# Mutating a minibinder against Internalin

The target was Internalin from Flavobacteriaceae, possibly a single domain of it.

Target sequence: MIRWSMRTLFTFFIPKFFTPNGDGVNDNFDLKGIEFYQTSQVSIFDRYGKLLKFSKNAAFSWDGLFAGKLLETDDYWYVVEINSQQFRGHFTLKR

Starting binder sequence: MSEEEREEELLAEIMMAMSIKFRSALDDRGVSEGEAEEYMEEFERIGRRETRRVLRRLRARRQ

Folding the sequences together gives this model.
């Protein structure tokens, strides 16, 4: 019985911060590896619960803009759902 | 934690769950990001107001 060979172990990483200042380093909040899951959903909220960014079944990268405006230095929240498992947390946008 | 703080945490949890569901439904129907932002703003405003109203009534019944 071949149990381990029938399971592909995918990992994805959720950053703790990003610095969208245009220097090419940590300019986006990226969920590297999420694109390899069959179903995924990412939601970003501000501290007041306003939905700022949403993406479904795709690679995820967020530049820290909402409605064309730069969001301020603050903590933001994510809700990531992958194959019916939900991950919640926060991260810092630092300018 | 005060009862008021617990109520606001519950409100936030309810609003986030509903917002995710509604936004997902808009996405499934091909609504553009800009148009969705307009719909979400009104949805969040009304939803927060009405949910808070109910939670306050439920708290009052316990007192």

Nothing here was measured experimentally; structures and outcomes alike are computational predictions.

## Design 1: glutamate in place of Ser24

In the starting binder, the initial working design, Ser24 on helix 1 hydrogen-bonded to target Gln41 and Lys56 and rested against target Phe54. Glutamate here led to a loss of predicted affinity. It only grazed those three residues, and the lost hydrogen bonds probably outweighed a new contact between binder Met40 and target Leu51.

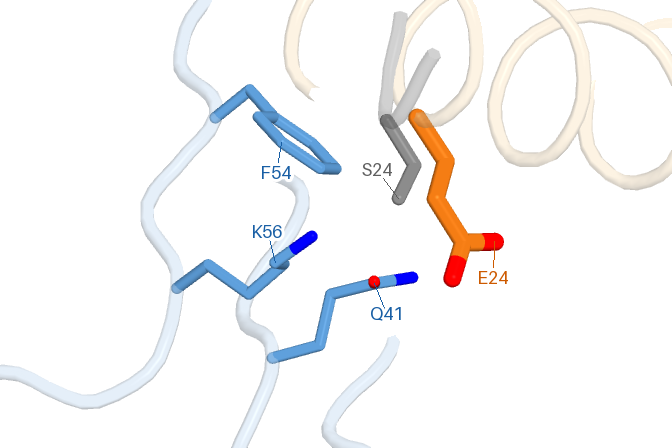
Glutamate (orange) in place of Ser24 (gray), with target Gln41, Phe54 and Lys56 in blue. Only one of the repeated predictions is pictured each time, with dashes for its possible hydrogen bonds; the text goes by what most predictions agree on, which may be fewer bonds.

## Design 2: phenylalanine in place of Met16

Binder Met16, on helix 1, lay against target Phe45. In a word, the prediction for phenylalanine was worse, and by a wide margin. No reliable complex emerged, so there were no new contacts to inspect. A rigid ring may not fit where flexible methionine did.

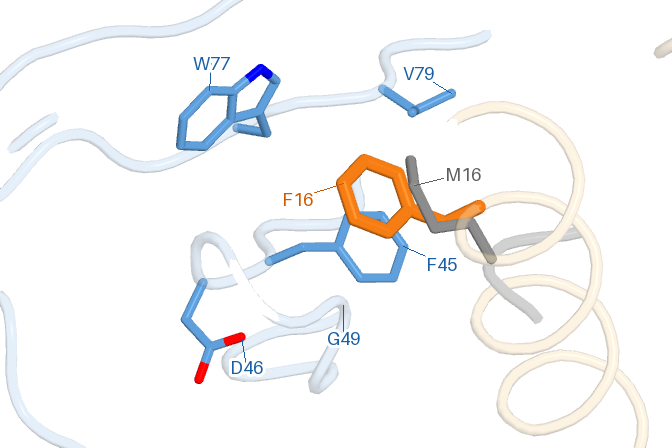
Phenylalanine in place of Met16, with target Phe45, Trp77 and Val79.

## Design 3: methionine in place of Glu37

On helix 2, binder Glu37 touched target Ala67. With methionine there, predicted affinity held about level, and the mutation was not kept. Methionine reached target Phe66 as well as Ala67, while binder Glu33 lost its salt bridge to target Lys53. The two changes may have cancelled out.

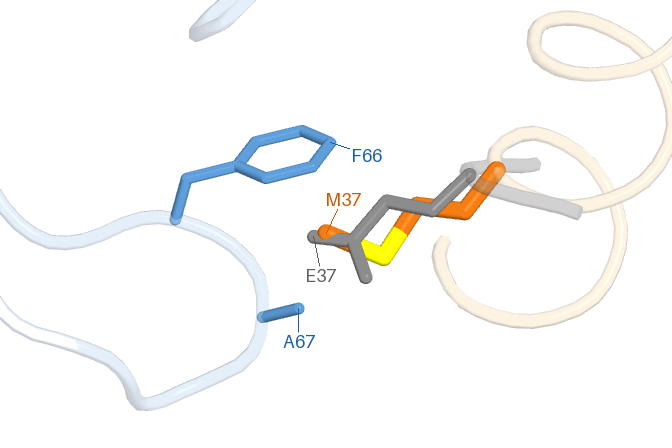
Methionine in place of Glu37, with target Phe66 and Ala67.

## Design 4: lysine in place of Glu37

This mutation reversed the charge of the same binder residue, beside target Ala67. The result was a large loss of predicted affinity, and the binder could not be placed with confidence. Since neutral methionine had been tolerated, the likelier problem was adding positive charge near a lysine-rich target surface.

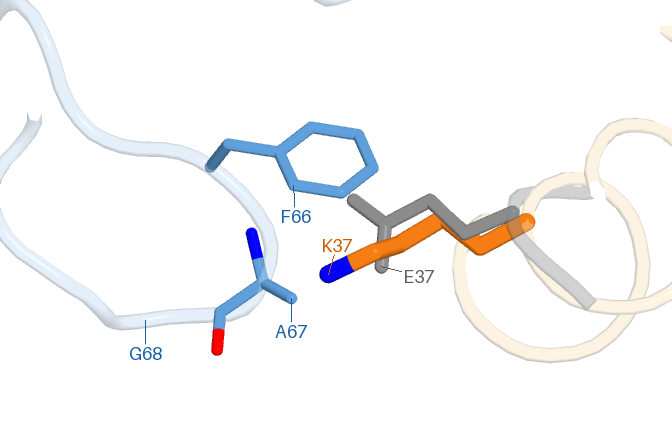
Lysine in place of Glu37, overlaid on the earlier design's pose, with target Phe66, Ala67 and Gly68.

## Design 5: histidine in place of Met16

Histidine put a polar ring where binder Met16 had met target Phe45. Summed up briefly, the prediction was far worse. The binding arrangement was again uncertain. Two different rings had now fared badly, suggesting that this spot suited a slender, adaptable side chain.

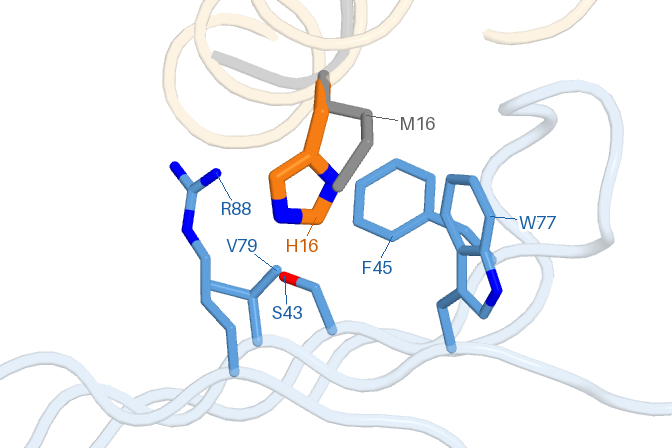
Histidine in place of Met16, overlaid on the earlier design's pose, with target Phe45, Trp77 and Val79.

## Design 6: asparagine in place of Ser19, glutamate in place of Ser24

On helix 1, binder Ser19 scarcely reached target Phe45, while Ser24 engaged target Gln41, Phe54 and Lys56. Following both mutations, predicted affinity increased, and this became the working design.

Asn19 hydrogen-bonded to the backbone of target Gly49. Glu24 hydrogen-bonded to target Gln41 and leaned on it and Phe54, though close to the like charge of target Glu81. Binder Ala12 gained contact with target Tyr48, and binder Met15 and Met16 with Gly49, while binder Glu33 lost its bridge to target Lys53.

Only Asn19 separated this design from Design 1, so it made the difference. Its longer amide side chain probably anchored the helix to a target loop that serine could not reach.

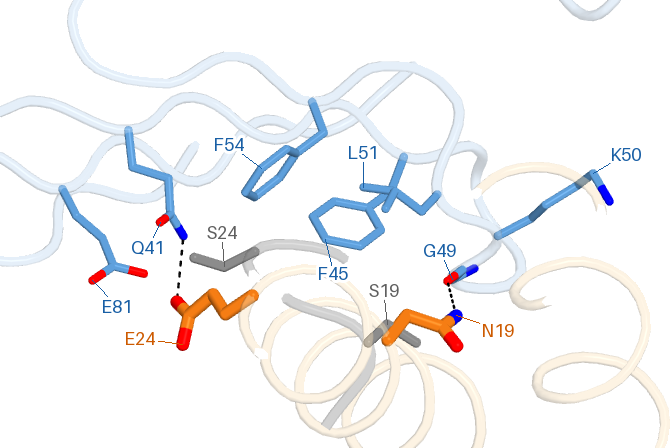
Asparagine in place of Ser19 and glutamate in place of Ser24, with target Gln41, Gly49, Phe54 and Glu81.

## Design 7: asparagine in place of Met15

Binder Met15, on helix 1, now covered target Gly49. The asparagine variant lost predicted affinity. Its shorter side chain only brushed target Tyr48 and Gly49, and binder Asp28 lost its salt bridge to target Lys56. Glycine leaves the backbone exposed, and methionine's length may have been needed to lie across it.

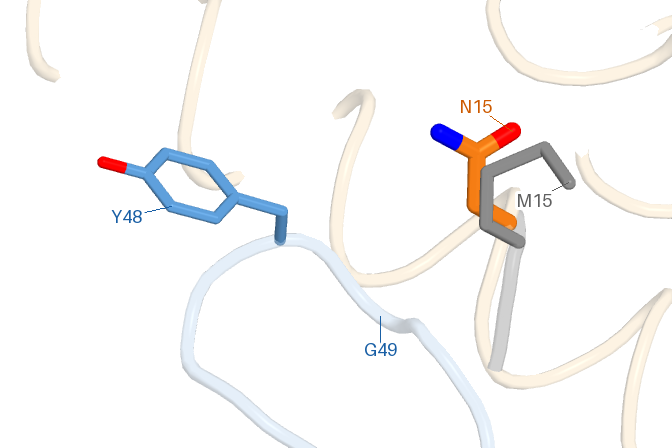
Asparagine in place of Met15, with target Tyr48 and Gly49.

## Design 8: alanine in place of Asn19

Binder Asn19 supplied the hydrogen bond to the backbone of target Gly49. The computed verdict on alanine was much worse. Its methyl group could form no such bond and hardly reached target Phe45, and binder Met15 slipped off Gly49. This supported reading Asn19 as an anchor that also helped seat its neighbors.

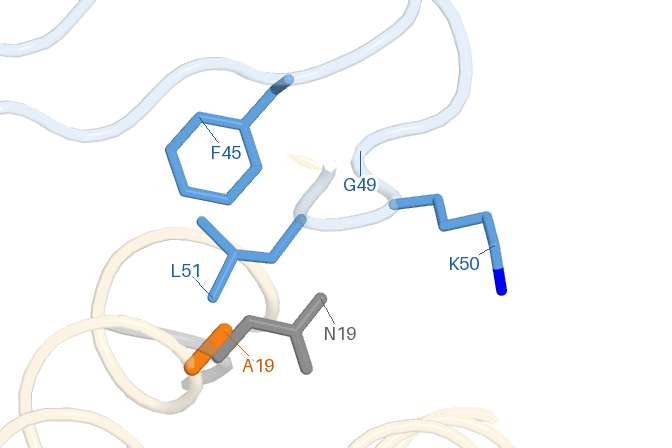
Alanine in place of Asn19, with target Phe45, Gly49, Lys50 and Leu51.

## Design 9: isoleucine in place of Glu24, lysine in place of Arg48

Binder Glu24 contacted target Gln41 and Phe54, while Arg48, on helix 2, lay against target Tyr48 and hydrogen-bonded to its backbone. With both replaced, predicted affinity fell sharply below that of the working design.

Ile24 still touched Gln41 and Phe54 but could not hydrogen-bond, and Lys48 all but left Tyr48. Lysine kept the charge, so arginine's reach and broad guanidinium group may have mattered for that contact. Neither mutation was tested alone, so the blame could not be divided.

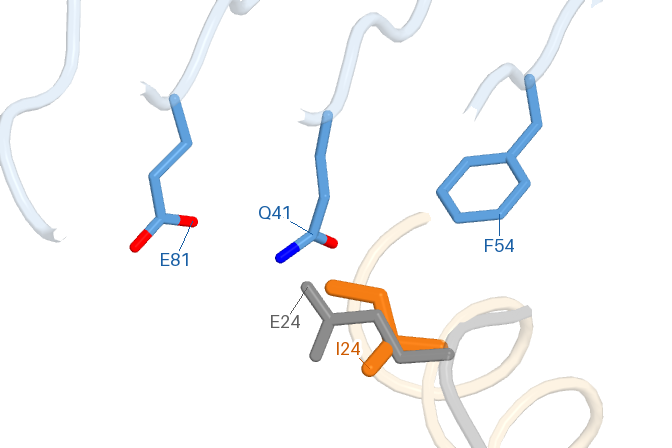
Isoleucine in place of Glu24, with target Gln41, Phe54 and Glu81.

## Design 10: isoleucine in place of Met15

This mutation exchanged binder Met15, over target Gly49, for another hydrophobic residue. It brought a loss of predicted affinity. Ile15 still touched Gly49, but binder Met16 no longer did, and binder Ile20 parted from target Ser43. Isoleucine is shorter and branches near the backbone, which may have shifted how the helix sat.

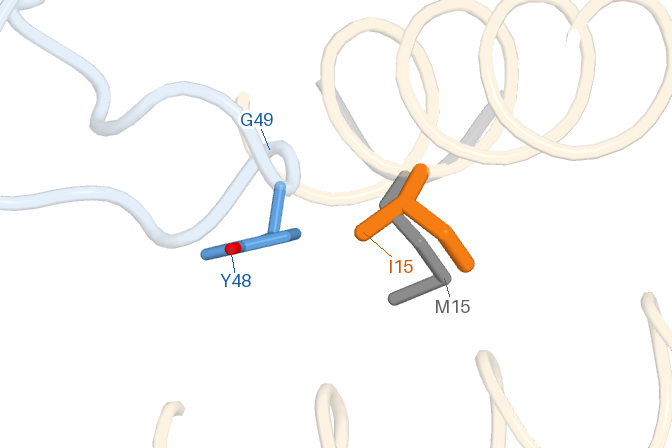
Isoleucine in place of Met15, with target Tyr48 and Gly49.

## Design 11: tyrosine in place of Met15, leucine in place of Arg23

Binder Met15 rested on target Gly49, and Arg23, two turns along helix 1, spanned target Leu51 and Phe54. In short, the pair was predicted to be far worse. No dependable pose was found, so contacts could not explain the result or show which mutation was responsible.

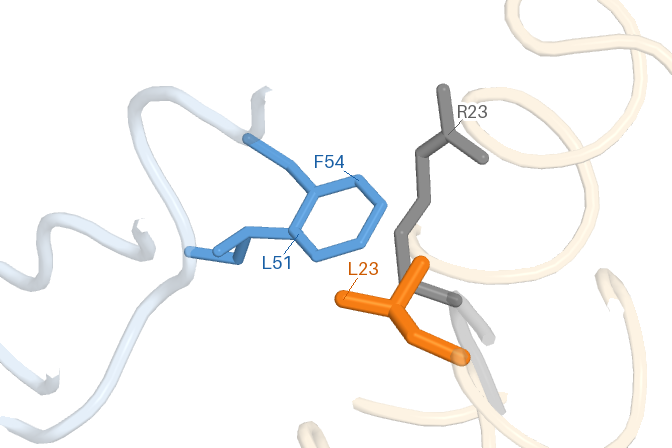
Leucine in place of Arg23, with target Leu51 and Phe54.

## Design 12: tyrosine in place of Asn19, histidine in place of Glu24

Binder Asn19 and Glu24 hydrogen-bonded to target Gly49 and Gln41, respectively. After both mutations, predicted affinity decreased greatly, and the binder's position became uncertain. Trading the compact Asn19 for a bulky ring was a plausible cause, given Design 8, but histidine could also have contributed.

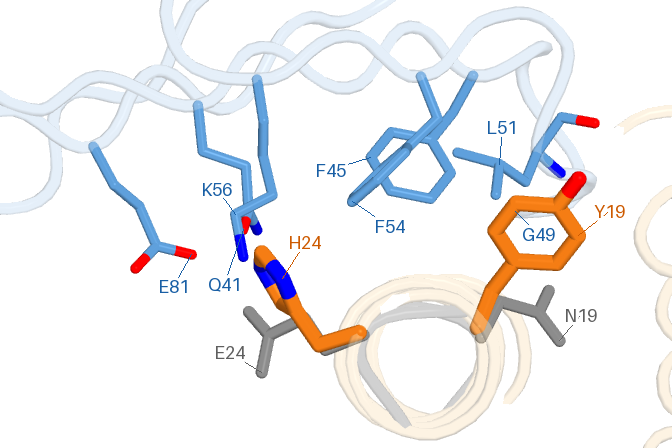
Tyrosine in place of Asn19 and histidine in place of Glu24, overlaid on the earlier design's pose, with target Gln41, Phe45, Gly49 and Phe54.

## Design 13: tyrosine in place of Glu24, histidine in place of Arg48

Binder Glu24 sat on target Gln41 and Phe54, near Glu81, and binder Arg48 held target Tyr48. This variant showed a large loss of predicted affinity.

Tyr24 touched all three of its target neighbors and hydrogen-bonded to Glu81 instead of Gln41, while His48 made little contact with Tyr48. As in Design 9, the hydrogen bonds to Gln41 and Tyr48 vanished together, and either loss might have mattered.

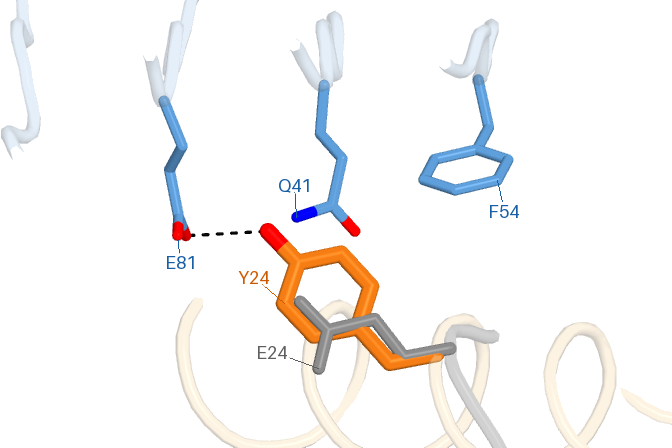
Tyrosine in place of Glu24, with target Gln41, Phe54 and Glu81.

## Design 14: aspartate in place of Glu44

Binder Glu44, on helix 2, lay against target Lys50, formed a salt bridge with it and hydrogen-bonded to the backbone of target Leu51. In a word, the prediction for aspartate was better, and it joined Asn19 and Glu24 in the working design.

Asp44 still touched Lys50 but made neither polar interaction. Binder Glu41 took over the salt bridge, and binder Ile20 lost contact with target Ser43. The shorter side chain perhaps let Lys50 pair more comfortably with Glu41, though the contacts alone did not explain the gain.

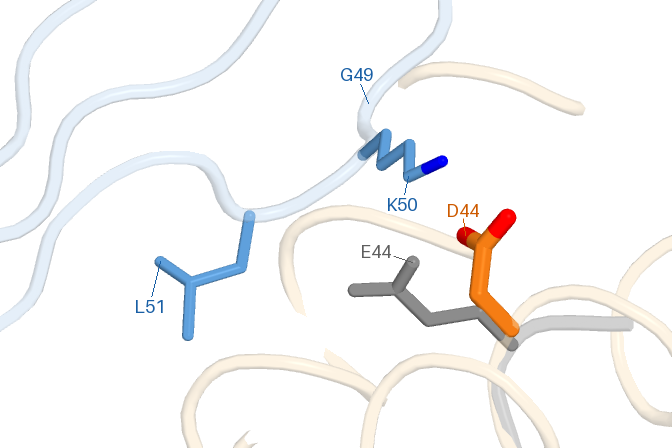
Aspartate in place of Glu44, with target Gly49, Lys50 and Leu51.

## Design 15: alanine in place of Arg23

Binder Arg23 stretched across target Leu51 and Phe54. With alanine there, predicted affinity decreased relative to the working design. Ala23 reached only Phe54, and binder Asp27 lost a salt bridge to target Lys56, although binder Glu41 gained contact with target Phe66. Arginine's long side chain had probably helped cover this hydrophobic patch.

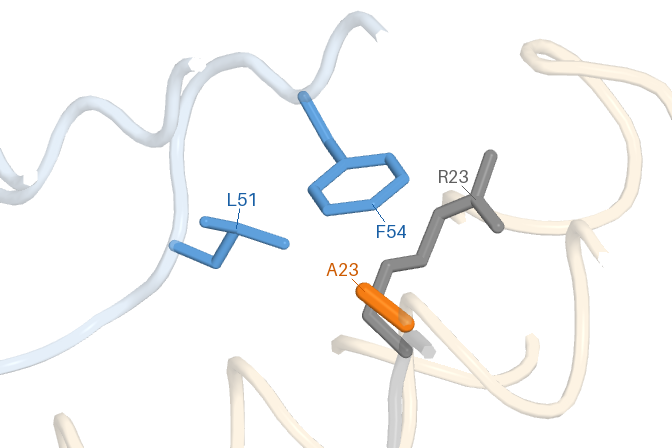
Alanine in place of Arg23, with target Leu51 and Phe54.

## Design 16: alanine in place of Glu9, leucine in place of Met18

Neither Glu9 nor Met18, both on the binder's helix 1, touched the target consistently. The variant came out about even in predicted affinity and was not carried forward. The new residues also made no lasting contact, which likely explained the indifference. Binder Asp28 lost its salt bridge to target Lys56 at no evident cost.

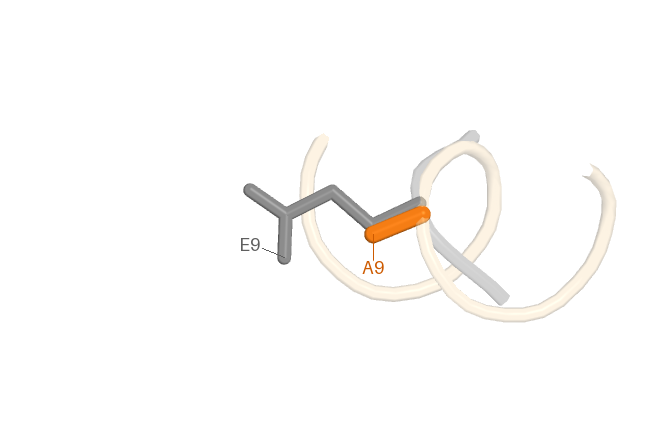
Alanine in place of Glu9, with no target residue near enough to draw.

## Design 17: glutamate in place of Arg23

This mutation reversed the charge of binder Arg23, over target Leu51 and Phe54. Put briefly, the prediction was far worse. Glu23 retained both contacts, so they did not account for the drop. Charge may have, since another acid beside binder Glu24 and Asp27 could have created repulsion where arginine had offered balance.

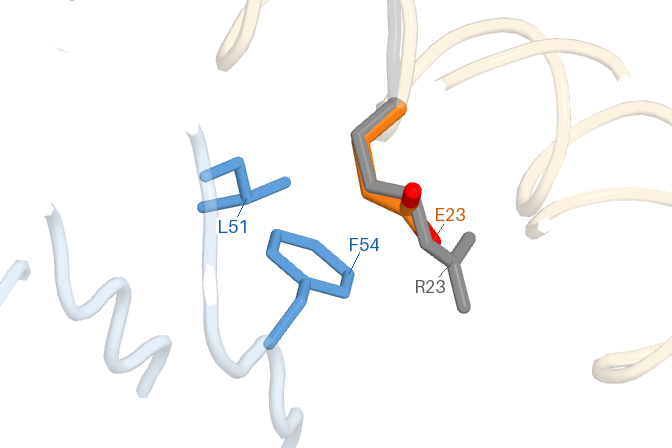
Glutamate in place of Arg23, with target Leu51 and Phe54.

## The final design

The best overall was Design 14, carrying asparagine in place of Ser19, glutamate in place of Ser24 and aspartate in place of Glu44. It was predicted to bind far better than the starting binder, with a confidently modelled interface.

Final sequence: MSEEEREEELLAEIMMAMNIKFREALDDRGVSEGEAEEYMEEFDRIGRRETRRVLRRLRARRQ

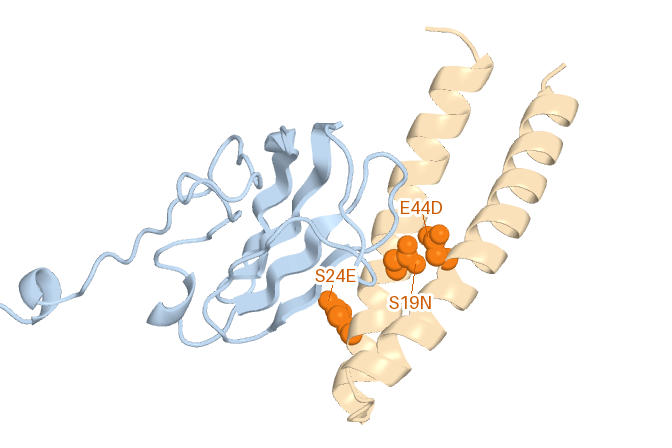
The final complex, with the target in pale blue, the binder in pale orange and the side chains that differ from the start as orange spheres.

## What this target wants from a binder

The predictions favored a close hold on the target loop from Tyr48 to Leu51. The clearest preference was asparagine at binder position 19, hydrogen-bonded to the backbone of target Gly49, with flexible methionines at 15 and 16. From helix 2, they favored a short aspartate at 44, with binder Glu41 pairing with target Lys50. Binder Arg48 held target Tyr48, though it was never changed alone.

On the target's strands, binder Met16 and Ile20 provided hydrophobic cover around Phe45, and the long, positive Arg23 was preferred over target Leu51 and Phe54. Binder Asp27 and Asp28 paired with target Lys56, although the Asp28 bridge seemed dispensable. Binder position 24 appeared to suit a hydrogen-bond partner for target Gln41, but glutamate was part of a gain only alongside Asn19 and was never shown to beat serine.

The predictions argued against rings at binder position 16, shorter or branched residues at 15, losing the amide at 19, alanine or glutamate at 23, lysine at 37, and replacing Glu24 and Arg48 together.